# Antibody Fv variants against the exodeoxyribonuclease 7 small subunit

The target is the exodeoxyribonuclease 7 small subunit from *Psychromonas ingrahamii*.

Target sequence: MALKKPENMHYEEAIDELENIVNHLEVGDLALEDALKQFERGIALARSNNQKLQKAQQQVNILMQQDAQAPLQEFNDE

Starting Fv, with each chain numbered sequentially: VH: EVTLKESGPALVKPTQTLTLTCTFSGFPLSTYSVKVGWIRQPPGKALEWLANIHDSGYKSYNPSLKNRLTISKDTSKNQVVLTMTNMDPVDTATYYCARWSGTIIDVWGQGTMVTVSS VL: DIQMTQSPSSLSASVGDRVTITCLASEDIGFNLAWYQQKPGKAPKLLIYAARALASGVPSRFSGSGSGTDYTLTISSLQPEDFATYYCQQAQYHALTFGGGTKVEIK

This is the structural model for those sequences.
């Protein structure tokens, strides 16, 4: 089974893998090809997690706009 | 010094729910990127991961046991709690609390033996 | 789920022997492998992380190697305190699995 695509991972799962990648790179002694694979994977995870944060911020903004109408609905249900 | 200590019953009857508490010292649960969770080991058998919980509150469960497990945390008490429903004699094991950094387990508790029998 | 096959399940060796334990993953785990030592009645202890990095306080006679699906723990000169059970663990994702263990016994 292949590695999970970054976009299909939960934010925390990607953070865990990023920490592992940093440890692999910090330990050293990787062949150049393996070090490049680790680095490329790390960039993909970071980029995907940044997109997840941007989408979450957008959803918060939408909900804050929708929530402006919620008090009227509750008030009308007396 | 970082320590993890398990507490809970030594004996549980079949069908009952097991509740285990892990209490930490030497680090707060709010530490960024820290996970705490549970691993068990039946007598004479291999280690089996059960669950862990991230500092963010994100929870991960062993898929084969997911329907029976609940993990939660109380950051103010530095505690993580595991409940496991419908206990059976095959669940007899030493239960370890553990701390993860990333996906690596860097600190283990001493373990607590739980026996499931009539 | 990533399956971890550890071999041998047990071995007998003498003090001073070179001991090799292998761990095979069912798919490429990209150096995301840890090794633990467990003595009877005790909790496991981290020995190796990232397939080859020694954990703090671990003697240099322990070493890890491997890549892809094939990983090895080596004890270069077995000491009396090294008689224990050794476990590998894949550490790639949330689906954490352990090998079946290798018991190292005195000959």
């Amino acid at each position: 089974m292949a590695l999970k695509k970054p976009e299909n991972m939960h934010y925390e799962e990607a953070i865990d893998e990023l920490e592992n990648i940093v440890n692999h790179l910090e330990v050293g002694d990787l062949a150049l090809e393996d070090a490049l694979k680790q680095f490329e994977r790390g960039i993909a995870l970071a980029r995907s997690n940044n997109q997840k944060l941007q989408k979450a911020q957008q959803q918060v903004n939408i909900l804050m706009q929708q929530d402006a109408q919620a008090p009227l609905q509750e008030f009308n249900d007396e | 010094e970082v320590t993890l200590k398990e507490s809970g019953p030594a004996l549980v009857k079949p069908t009952q729910t097991l509740t285990l508490t892990c209490t930490f010292s030497g680090f707060p649960l709010s530490t960024y990127s820290v996970k705490v969770g549970w691993i068990r080991q039946p007598p004479g058998k291999a280690l089996e991961w059960l669950a862990n919980i991230h500092d963010s509150g994100y929870k991960s469960y062993n898929p084969s046991l997911k329907n029976r497990l609940t993990i939660s945390k109380d950051t103010s008490k530095n505690q993580v709690v595991l409940t496991m429903t419908n206990m059976d004699p095959v669940d007899t094991a030493t239960y370890y609390c553990a701390r993860w950094s990333g996906t690596i387990i860097d600190v283990w508790g001493q373990g607590t033996m739980v026996t499931v029998s009539s | 789920d990533i399956q971890m096959t550890q071999s041998p399940s047990s071995l007998s060796a003498s003090v001073g022997d070179r001991v090799t334990i292998t761990c095979l993953a069912s798919e490429d785990i990209g150096f995301n492998l840890a090794w633990y030592q467990q003595k009877p009645g005790k909790a496991p202890k981290l020995l190796i992380y990232a397939a080859r990095a020694l954990a703090s306080g671990v003697p240099s006679r322990f070493s890890g190697s491997g890549s892809g699906t094939d990983y090895t723990l080596t004890i270069s000169s077995l000491q009396p305190e090294d008689f224990a059970t050794y476990y590998c663990q894949q550490a790639q994702y949330h689906a954490l699995t352990f090998g079946g263990g290798t018991k190292v016994e005195i000959k």

All structures and binding effects here come from computation rather than measurement.

## The VH loops and the VL edge

The first variant, VH S33->G and S60->I with VL R52->K and Y93->T, is predicted to bind about as well as the start. VH G33 gives up the hydrogen bond to target E19, VL T93 lets go of target L3, K4 and M9, and VH I60 only grazes target E13. VL K52 bonds to the target backbone at D29 instead of H24 and G28. The lost contacts appear dispensable or compensated, and the start remains the current lead.

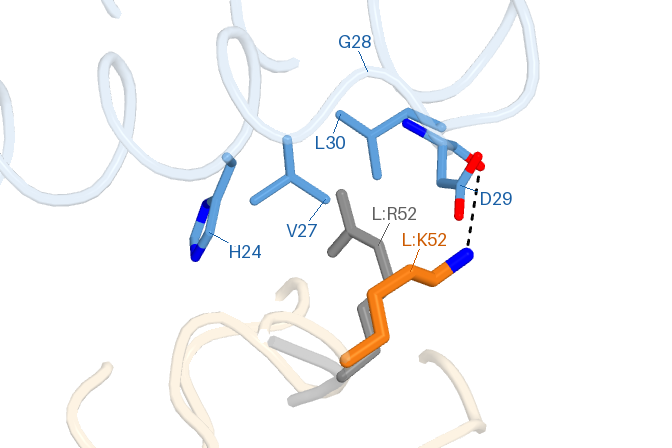
VL R52->K beside target H24, V27, G28, D29 and L30, with the old side chain gray, the new one orange and target residues blue. These views use one predicted model apiece and draw its polar contacts as dashes; the text goes by what most predictions agree on, which may be fewer bonds.

For VH S33->F and H54->R with VL Y49->V and H94->L, predicted affinity falls relative to the current lead. Beforehand, VH S33, VH H54 and VL H94 hydrogen-bond to target E19, D16 and E13, respectively. The variant cannot be placed reliably on the target, so its contacts offer no explanation, and it is dropped.

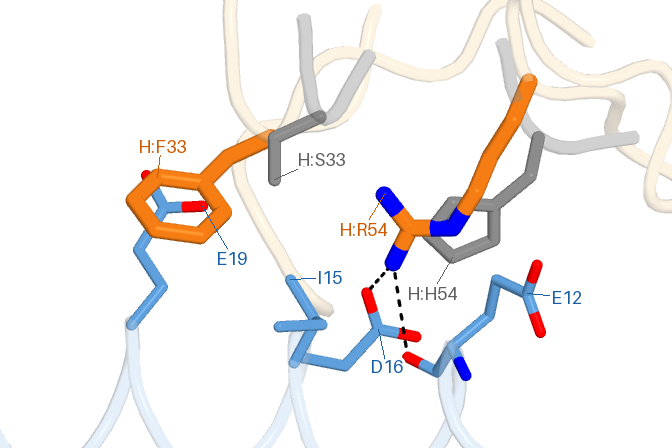
VH H54->R and S33->F with target E12, I15, D16 and E19.

Modelled binding after VH H54->Y is slightly better than that of the current lead. Like histidine, this CDR-H2 tyrosine lies against target E12 and hydrogen-bonds to D16, but it also packs against D16. The larger ring plausibly covers this acidic stretch of helix better, although VH K35 loses its packing with target D16 and VL G30 its bond to target Q38. The change is kept.

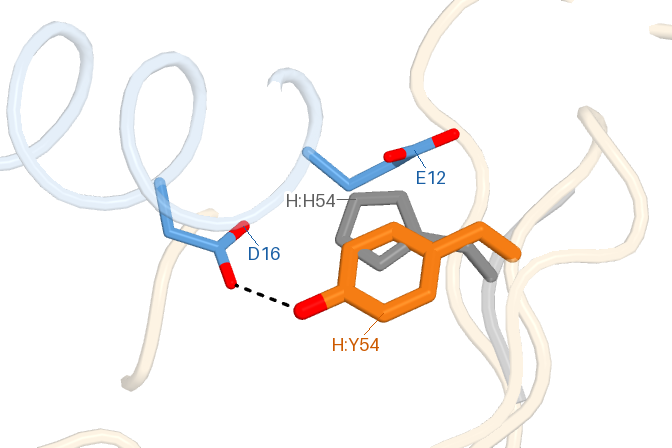
VH H54->Y with target E12 and D16.

With VH I105->V, computed binding holds steady. Neither side chain at this CDR-H3 position makes lasting contact with the target, which may be why removing a methyl group matters little. The current lead keeps isoleucine.

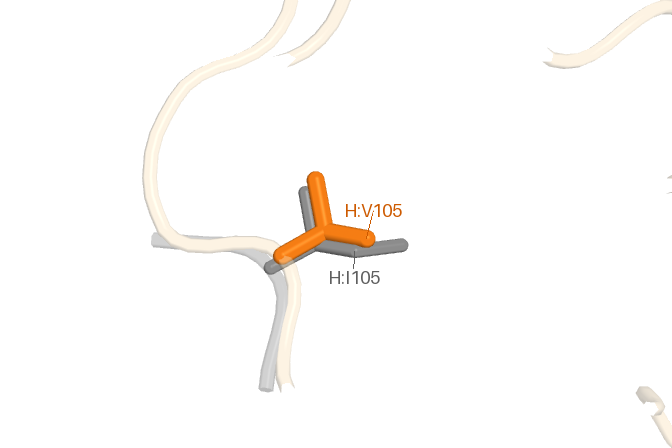
VH I105->V, with no target residue near enough to draw.

## CDR-H3, CDR-L1 and their neighbors

The variant with VH G102->A and VL F31->Y and Q92->L is a slightly stronger predicted binder than the current lead. VL F31 rests against target D34, whereas tyrosine also hydrogen-bonds to it and reaches target H24 and L30. A hydroxyl-bearing ring suits a patch where a carboxylate adjoins nonpolar surface. VL L92 keeps the contact with target L3, while VH A102 loses glycine's backbone bond to target E19. No change is isolated, and all three go forward.

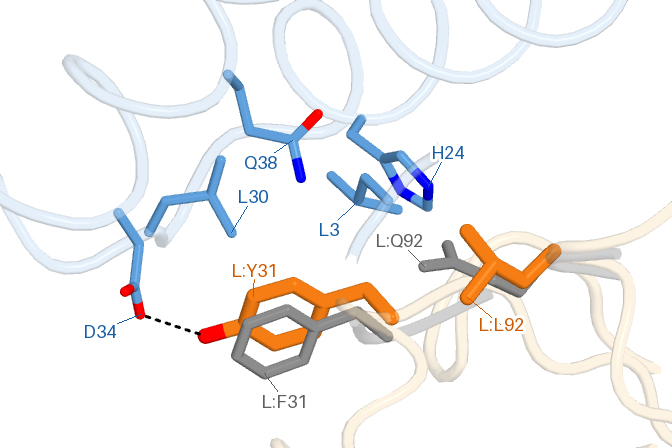
VL F31->Y and Q92->L with target L3, H24, L30, D34 and Q38.

For VH A102->G with VL A51->T, H94->S and L96->Y, expected affinity stays level. Glycine restores the backbone bond to target E19, but VH S33 loses its own bond there, possibly an even trade. VL T51 stays off the target, while VL S94 and Y96 only brush target E13 and D16, respectively. The current lead stands.

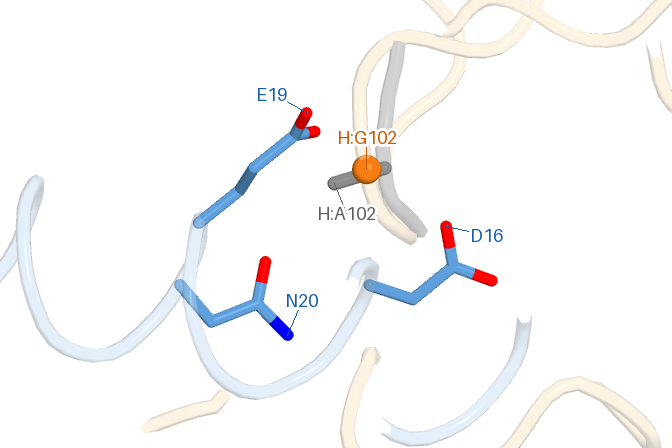
VH A102->G with target D16, E19 and N20.

Predicted binding after VH K35->R and Y58->Q with VL E27->Y is worse than that of the current lead. VH R35 preserves the salt bridge to target D16, and VL Y27 gains contacts along the target's N-terminus. VH Q58 still meets target H10 and E12 but loses tyrosine's packing and hydrogen bond with E13. Losing that ring is a plausible cause, though the bond from VH S33 to target E19 also disappears. The variant is set aside.

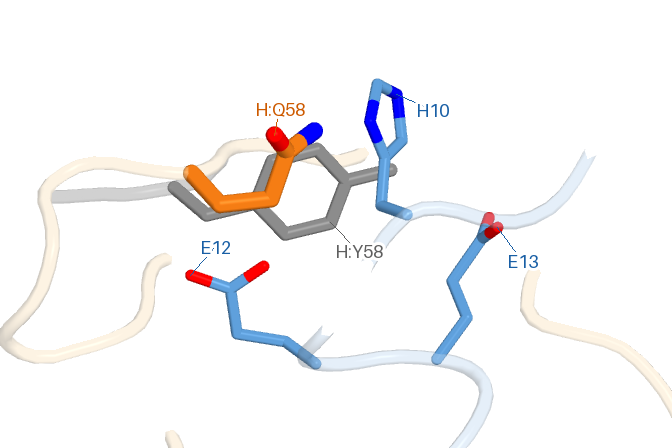
VH Y58->Q with target H10, E12 and E13.

With VH Y32->R and A102->R plus VL Y31->K and A50->N, modelled binding is essentially unchanged. VH R32 gains a salt bridge to target E19, VH R102 bonds to target N20, and VL N50 to target N23. Meanwhile, VL K31 leaves target H24 and D34 for D29. Gains and losses may cancel, and nothing is carried forward.

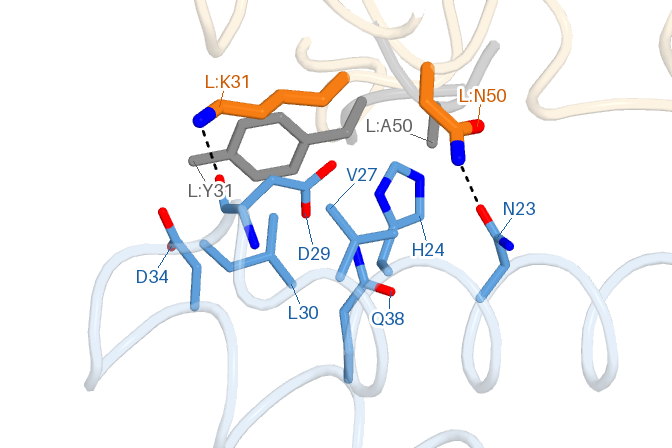
VL Y31->K and A50->N with target N23, H24, D29, L30 and D34.

The VL A50->G variant, set against the current lead, is predicted to be an equivalent binder. This CDR-L2 alanine only skims target H24 and V27, and glycine still skims H24, so the methyl group seems to contribute little. Alanine stays.

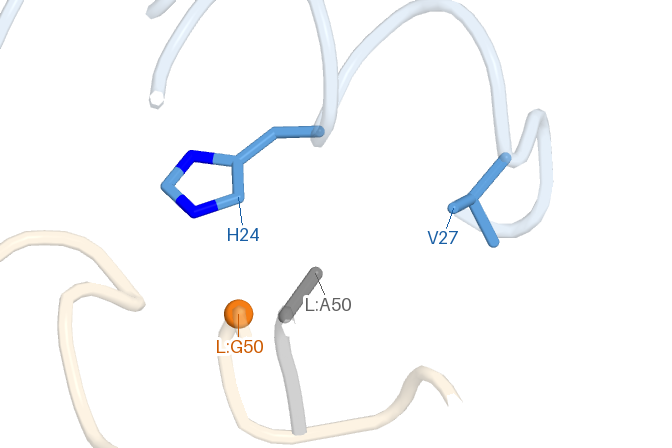
VL A50->G with target H24 and V27.

## CDR-H1, CDR-L1 and the target helices

For VH Y32->L, S33->T and S60->I with VL G30->S, computed affinity rises slightly. VH L32 and T33 both settle against target I15, which their predecessors do not engage, and T33 keeps the packing against target E19 without serine's hydrogen bond. VL S30 gains a hydrogen bond to target Q38, and VH I60 lightly touches target E13. Covering nonpolar target I15 with aliphatic groups may help, but the gain belongs to the whole set, which becomes the current lead.

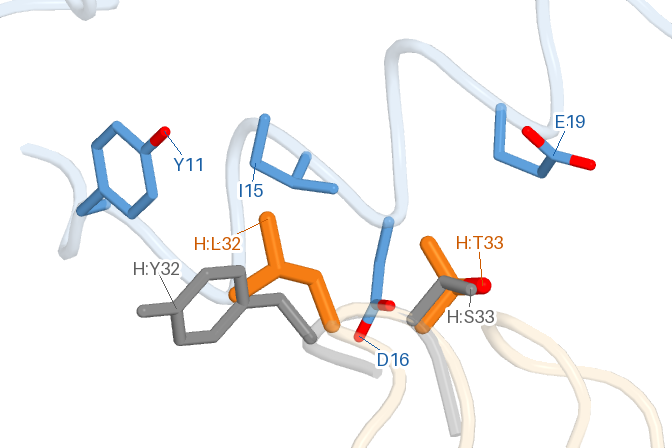
VH S33->T and Y32->L with target Y11, I15, D16 and E19.

Expected binding after VH T33->R and S56->R with VL A53->W is on par with that of the current lead. VH R33 forms salt bridges with target E12, D16 and E19, and VH R56 replaces a hydrogen bond to target E12 with a salt bridge. VL W53 extends from target V27 to N23, H24 and D29. The cost of stripping water from charges may offset these gains, as may VH D55 now sitting near the like-charged target E12. The changes are not kept.

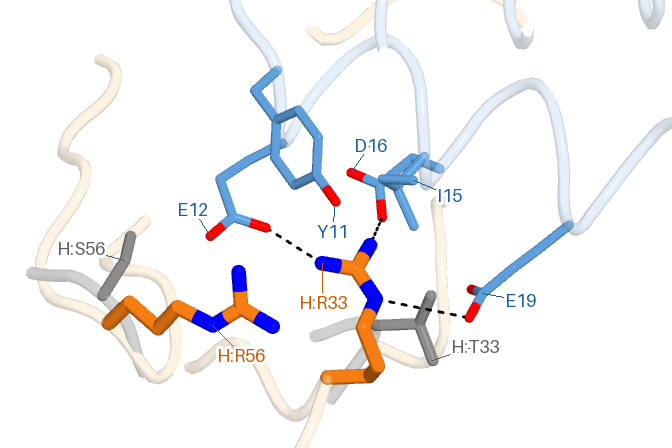
VH T33->R and S56->R with target Y11, E12, I15, D16 and E19.

With VH A102->G and VL S30->D, Y31->G and H94->S, predicted binding probably weakens. VL G31 loses tyrosine's hold on target L30 and D34 and scarcely reaches H24, while VH G102 loosens the packing against target D16 and E19. VL D30 still bonds to target Q38, and VL S94 bonds to target D16 instead of E13. The missing ring is a likely contributor, since the changes at VH 102 and VL 94 also appear in an earlier, level variant. The current lead is retained.

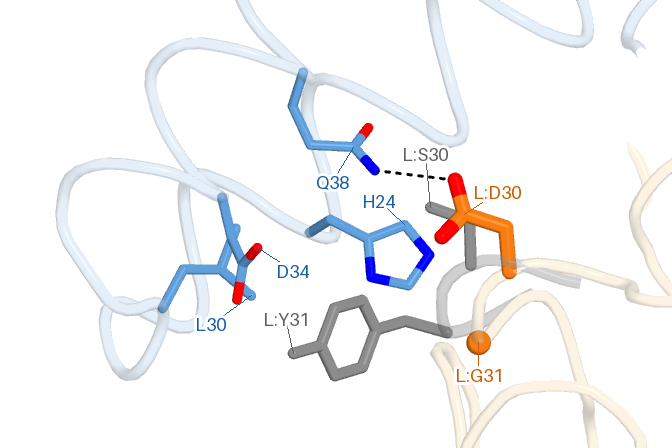
VL Y31->G and S30->D with target H24, L30, D34 and Q38.

The VH T33->G variant is modelled as a binder equivalent to the current lead. Glycine gives up the packing against target I15 and E19, while VH Y58 gains a bond to target H10 and VH T103 meets target D16. A side chain at VH 33 thus appears optional, although threonine stays.

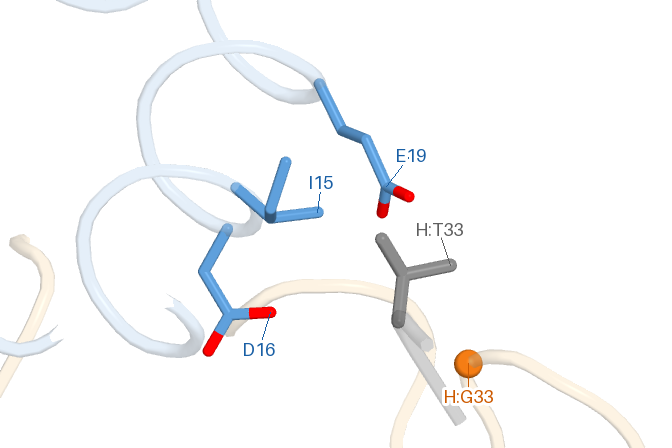
VH T33->G with target I15, D16 and E19.

## CDR-L3 and the target's N-terminal region

For VL L96->Y, predicted affinity edges above that of the current lead. Leucine has no lasting target contact, and tyrosine only just reaches target D16. Nearby, VL Y93 gains packing against target K4 and a bond to its backbone. The effect may be indirect, through the shape of the loop, as the new ring's own contact explains little. The change is kept.

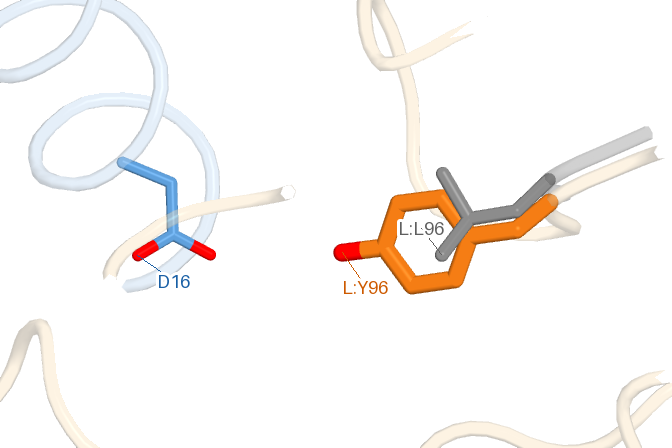
VL L96->Y with target D16.

Computed binding after VL A55->Q, Y93->G and H94->S is slightly better than that of the current lead. VL G93 releases target L3 and K4, VL S94 loses histidine's hydrogen bond to target E13, and VL 55 stays clear of the target before and after. The contacts do not explain the gain. All three changes are carried forward.

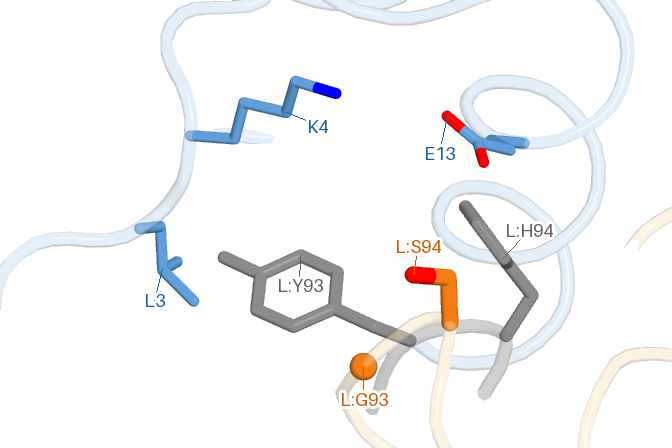
VL Y93->G and H94->S with target L3, K4 and E13.

## The whole interface

The best design overall is: VH: EVTLKESGPALVKPTQTLTLTCTFSGFPLSTLTVKVGWIRQPPGKALEWLANIYDSGYKIYNPSLKNRLTISKDTSKNQVVLTMTNMDPVDTATYYCARWSATIIDVWGQGTMVTVSS VL: DIQMTQSPSSLSASVGDRVTITCLASEDISYNLAWYQQKPGKAPKLLIYAARALQSGVPSRFSGSGSGTDYTLTISSLQPEDFATYYCQQALGSAYTFGGGTKVEIK

It carries VH Y32->L, S33->T, H54->Y, S60->I and G102->A, with VL G30->S, F31->Y, A55->Q, Q92->L, Y93->G, H94->S and L96->Y. Each step is slight, yet together they give far better predicted binding than the start. Confidence in the modelled interface is moderate.

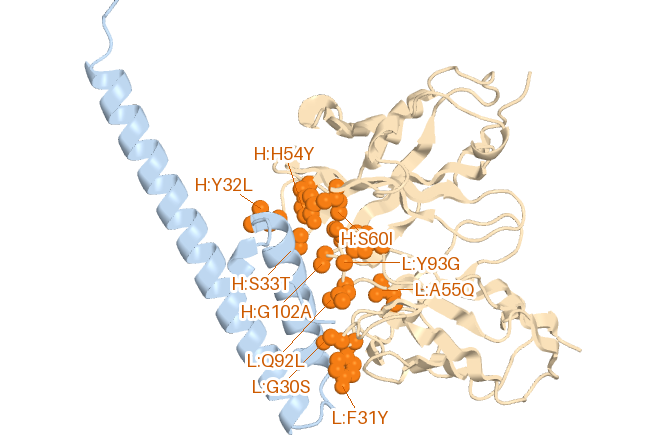
The final complex, with the target pale blue, the binder pale orange and side chains that differ from the start as orange spheres.

The predictions favor tyrosines that both pack against the target's acidic residues and hydrogen-bond to them: VH Y54 at target D16, VH Y58 at target E13 and VL Y31 at target D34. Of these, only VH Y54 is tested alone. Around them, the favored design keeps a positive charge at VH 35 for target D16 and small polar groups at VH 56, VH 103, VL 30 and VL 32 for target E12, N20, Q38 and H24. Leucines at VH 32 and VL 92 cover target I15 and L3, and tyrosine is modestly preferred at VL 96.

The predictions argue against glutamine at VH 58, probably against glycine at VL 31, and against the set containing VH F33 and R54, though each is tried only alongside other changes. Extra arginines facing the acidic helix bring no net predicted gain in the combinations tried, while VH 33, VL 50 and VL 93 tolerate glycine. Well-placed rings with hydrogen-bond donors appear to suit this target better than added charge or added contact alone.